# Tuning a minibinder against a MADS-box protein

The target, a MADS-box domain-containing protein: MGRKKIQITRIVGERNRQVTFMKRRFGLMKKAYELSVLCDCEIALIVFDGTNKLFQYASTDMDNVLLKYTEHNEPHESRTNADIREVSEGPRAAVQEQAFKITFF

The starting minibinder, 76 residues long: SEEREKEIKHLKFQIYGLIALLNFLKKVYKFVKNLPANSKKEVKEDKKLKKEIEKEMKKIEKEIAELEAELAKAEQ

The site follows a target helix from R15 to V37, where hydrophobic and positively charged side chains mix, and extends to nearby strands and a loop. The binder approaches with two helices and their connecting loop. All structures and binding effects here are computed, not measured. Each variant is built on the best design so far and compared with it.

## Helix 1 along the target helix

What does L18F + K27I do in binder helix 1?

Result: The variant ranks worse. L18 rests against target Y33, but the bulkier phenylalanine only grazes it, and binder Q14 loses its packing on target V37. Position 27 stays marginal, so a poor fit at 18 is the likelier cause.

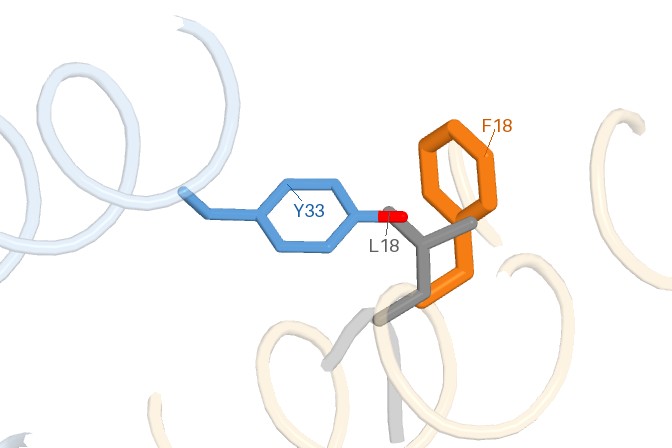
L18F beside target Y33, with the old side chain gray, the new one orange and target residues blue. Throughout, dashed lines are the polar contacts of just the one model drawn; the text goes by what most predictions agree on, which may be fewer bonds.

How does L18M + L21A fare in the same helix?

Result: Predicted affinity decreases sharply, and the binder cannot be placed with confidence. L21 normally sits among target F26, M29, K30 and Y33. Alanine is probably too small to fill that space, though L18M may share the blame.

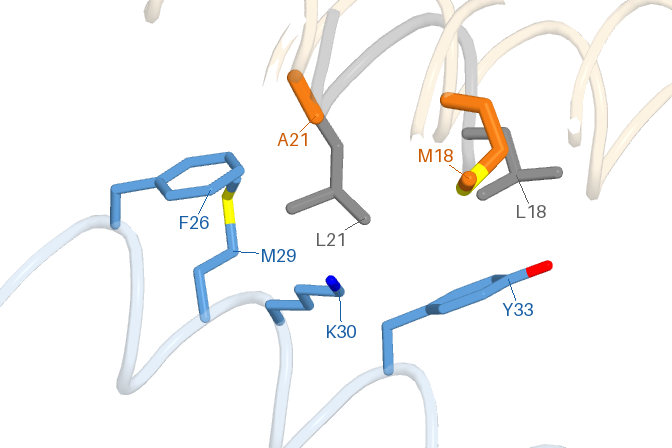
L21A and L18M with target F26, M29, K30 and Y33.

Further along helix 1, what about K27E + V32M?

Result: Predicted affinity increases, and this becomes the best design so far. V32 has no steady partner, whereas the longer methionine reaches target V19, plausibly burying more hydrophobic surface. E27 makes no lasting contact, but an acid may suit this basic target better than lysine.

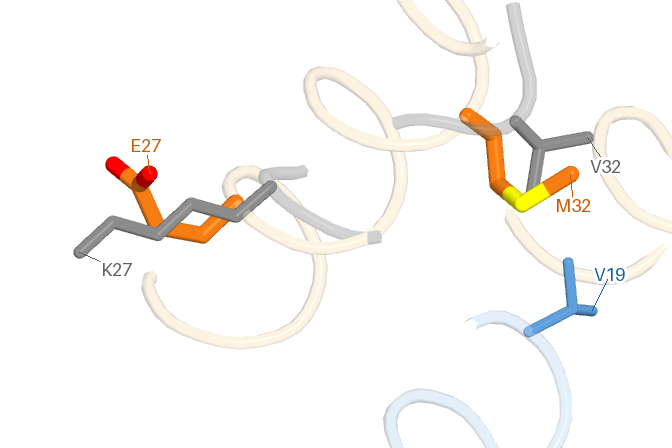
V32M and K27E with target V19.

## Around target R15, F26 and K30

What happens with L25M + E42H, one replacement in each helix?

Result: The pair is predicted to destabilize the complex strongly. Methionine still touches target F26, but histidine trades the salt bridge to target R15 for a hydrogen bond. Binder L21 also loses target F26, and binder M32 loses target V19, suggesting a wider disturbance.

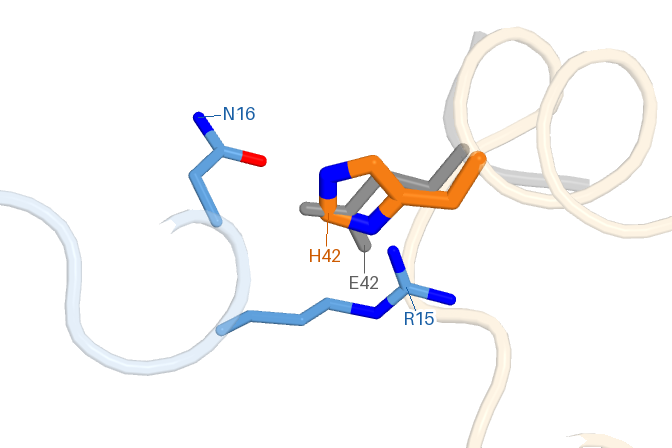
E42H near target R15 and N16.

How does D46E + E56D, lengthening one helix 2 acid and shortening another, turn out?

Result: It ranks far worse. E46 keeps the salt bridge to target R15. D56, however, gives up both the packing on target F26 and the salt bridge to target K30, which suggests that reach matters here as well as charge.

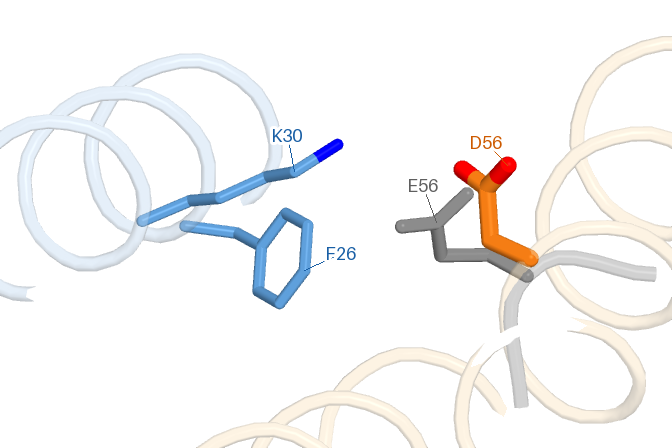
E56D with target F26 and K30.

What follows from the conservative pair L21I + E42D?

Result: Predicted affinity decreases. D42 still pairs with target R15, while isoleucine retains the other partners of L21 but misses target K30. Branching closer to the backbone may fit less well, although the shorter acid could also contribute.

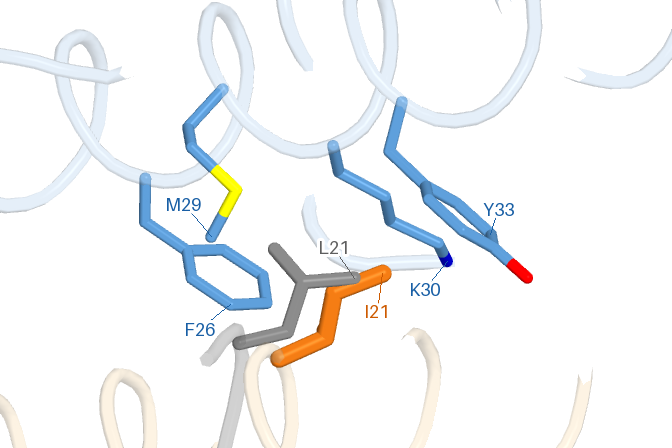
L21I among target F26, M29, K30 and Y33.

## The edges and middle of the site

What does F13M + K58A change?

Result: It is predicted to be neutral and is not kept. F13 lies against target V37, while methionine merely brushes target S59. Neither residue at binder position 58 engages the target steadily. Both positions appear tolerant.

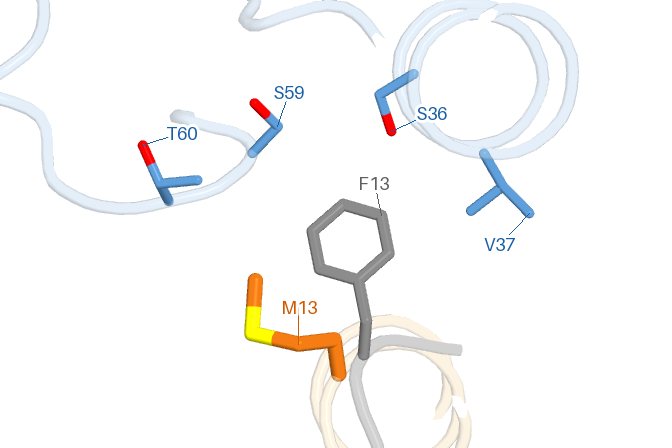
F13M near target S36, V37, S59 and T60.

What if E42Q + E56M neutralizes two acids in helix 2?

Result: The variant is predicted to be deleterious. Q42 still leans on target R15, without a salt bridge. M56 leaves target F26 and K30 for target F105, a hydrophobic contact that apparently cannot make up for the lost charge pairing.

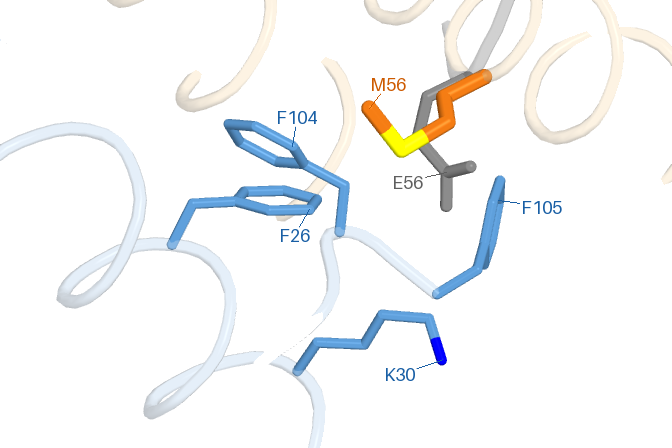
E56M with target F26, K30, F104 and F105.

And if F24R + E56K adds positive charge to both helices?

Result: Predicted affinity decreases steeply. F24 covers target R25, F26 and M29, but arginine keeps only M29. K56 finds no steady partner, and binder L21 slips off target F26. Repulsion from target R25 and K30 is a plausible explanation.

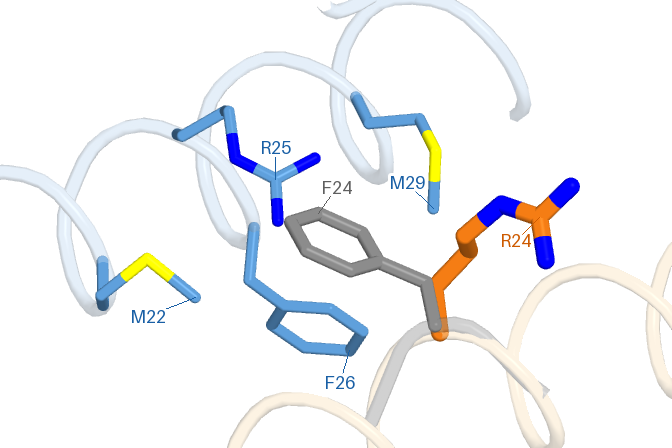
F24R with target M22, R25, F26 and M29.

Back in helix 1, how does F13Y + L18I compare?

Result: It ranks about the same and is set aside. Tyrosine moves from target V37 to T60, and isoleucine preserves the packing on target Y33. Position 18 seems to accept another aliphatic residue of leucine's size.

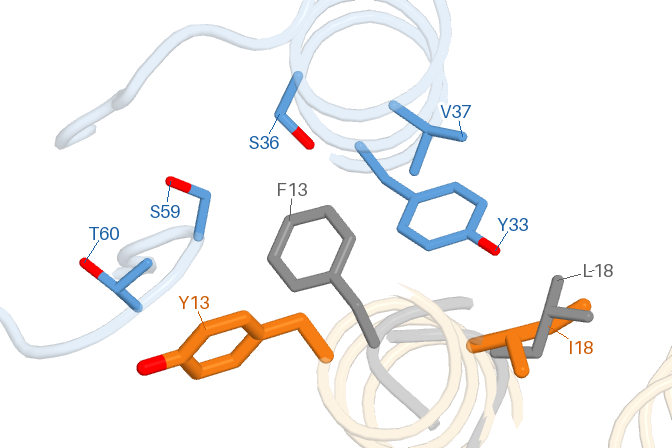
F13Y and L18I with target Y33, V37, S59 and T60.

What comes of L21Q + E56I?

Result: Predicted affinity decreases. Glutamine still meets target F26, M29 and K30 but loses Y33, and brings a polar group into largely hydrophobic surroundings. I56 loses hold of target F26 and K30. Either replacement could be responsible.

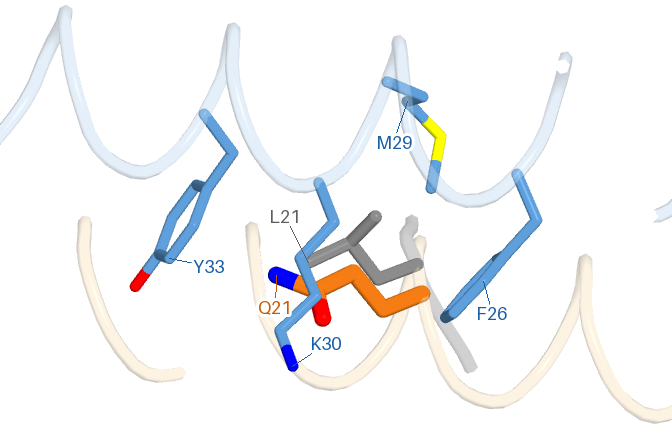
L21Q among target F26, M29, K30 and Y33.

What about L35F + E52Q, in the binder's loop and helix 2?

Result: Predicted affinity is essentially unchanged, so neither is kept. F35 packs on target R15 as leucine does and adds a backbone hydrogen bond, while position 52 remains uninvolved. Elsewhere, gains and losses may cancel: binder F24 picks up target M22, for example, while binder M32 loses target V19.

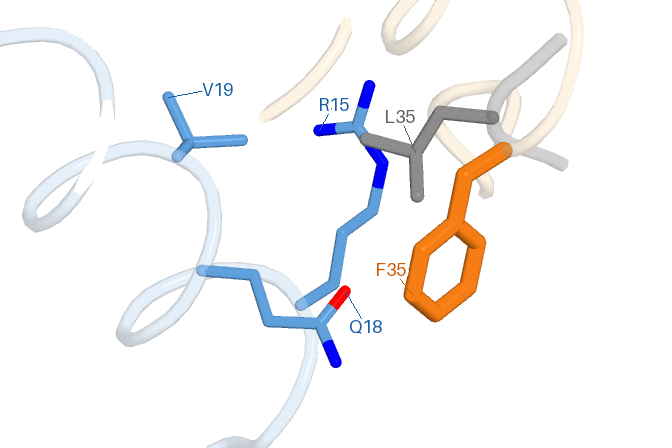
L35F beside target R15, Q18 and V19.

## The patch around target M22 and R25

How does F24N + V28F, moving an aromatic ring one turn along helix 1, fare?

Result: It is predicted to stabilize the complex and becomes the best design so far, retaining K27E + V32M. N24 keeps only target M29, but F28 extends valine's contact with target M22 to K23. Binder E27 now forms a salt bridge with target R25, and binder I60 meets target F26. The smaller residue at 24 may make room for these contacts, though neither replacement is tested alone.

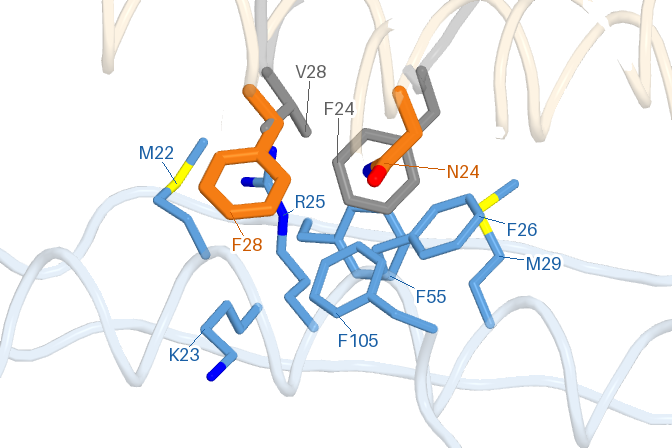
F24N and V28F with target M22, K23, R25, F26 and M29.

What does L21F + N24D do from here?

Result: It ranks worse. D24 gains a salt bridge to target R25, but binder E27 loses its own, so the acids may be competing. Binder F21 and I60 both lose target F26, perhaps because the ring fits poorly where leucine sat.

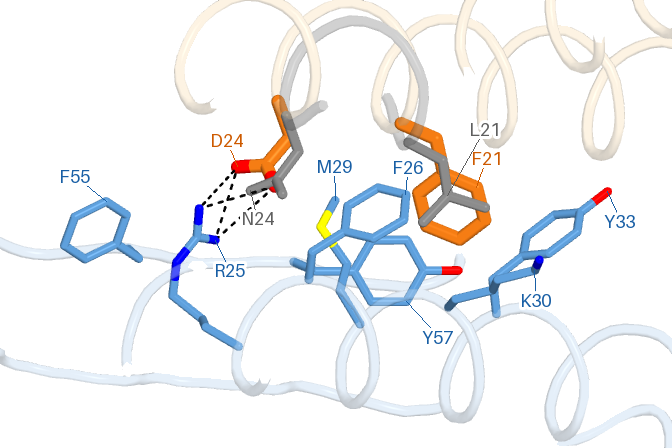
L21F and N24D with target R25, F26, M29, K30 and Y33.

## Target R15 and the S59–T60 loop

What is the effect of N38Y + D46Y, in the binder's loop and helix 2?

Result: The pair is predicted to be neutral and is not adopted. Y38 packs on target R15, which asparagine only skims. Y46 forfeits the salt bridge to that arginine, and binder E42 no longer packs against it. The new ring contact may offset these losses.

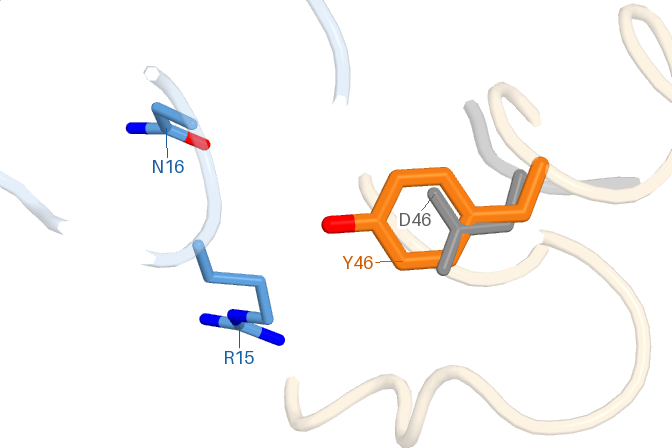
D46Y near target R15 and N16.

How does Y16R + A37L, in helix 1 and the binder's loop, compare?

Result: Predicted affinity holds level, and the best design so far stands. Y16 grazes target A58 and S59, whereas arginine hydrogen-bonds to the backbone of target T60. Binder Q14 loses its backbone hydrogen bond to target Y33, possibly an even trade. Position 37 stays at the fringe of target R15.

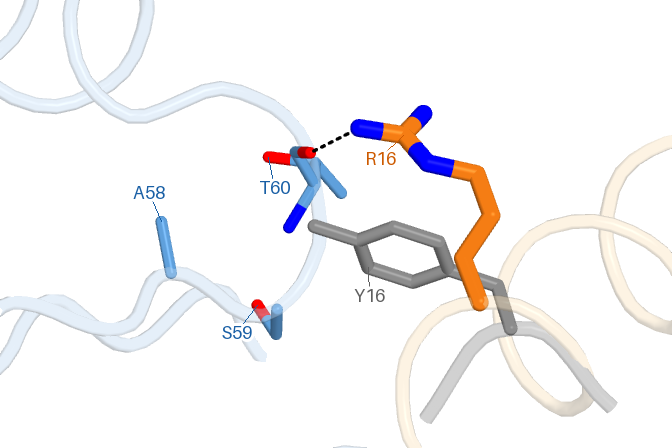
Y16R near target A58, S59 and T60.

## What this target wants

The best design overall carries F24N + K27E + V28F + V32M and ranks far better than the start, with a confidently predicted interface.

Its sequence: SEEREKEIKHLKFQIYGLIALLNNLKEFYKFMKNLPANSKKEVKEDKKLKKEIEKEMKKIEKEIAELEAELAKAEQ

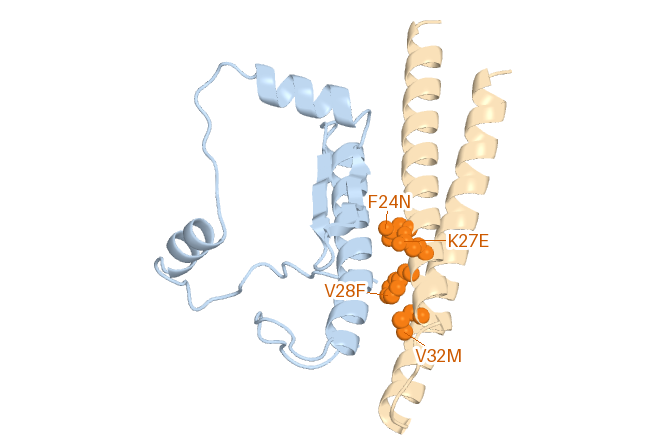
The whole final complex, target pale blue and binder pale orange, with changed side chains as orange spheres.

Because replacements come in pairs, lessons about single positions are inferences. The predictions favor a hydrophobic stripe on binder helix 1: leucine or isoleucine at 18 against target Y33, leucine at 21 among target F26, M29, K30 and Y33, and L25 on target F26. The stripe continues with aromatic F28 and F31 around target M22, and a long M32 reaching target V19. Small, neutral N24 works well alongside F28.

They also favor glutamates facing the target's positive charges: binder E27 with target R25 and K53, binder E42 with target R15, and binder E56 with target K30. Binder positions 13, 16, 35, 37, 38, 46, 52 and 58 look more forgiving.

The predictions argue against replacing binder L21, shortening or neutralizing E42 or E56, and putting positive charge opposite target R25 and K30. A new contact appears to offer little when it displaces an existing one.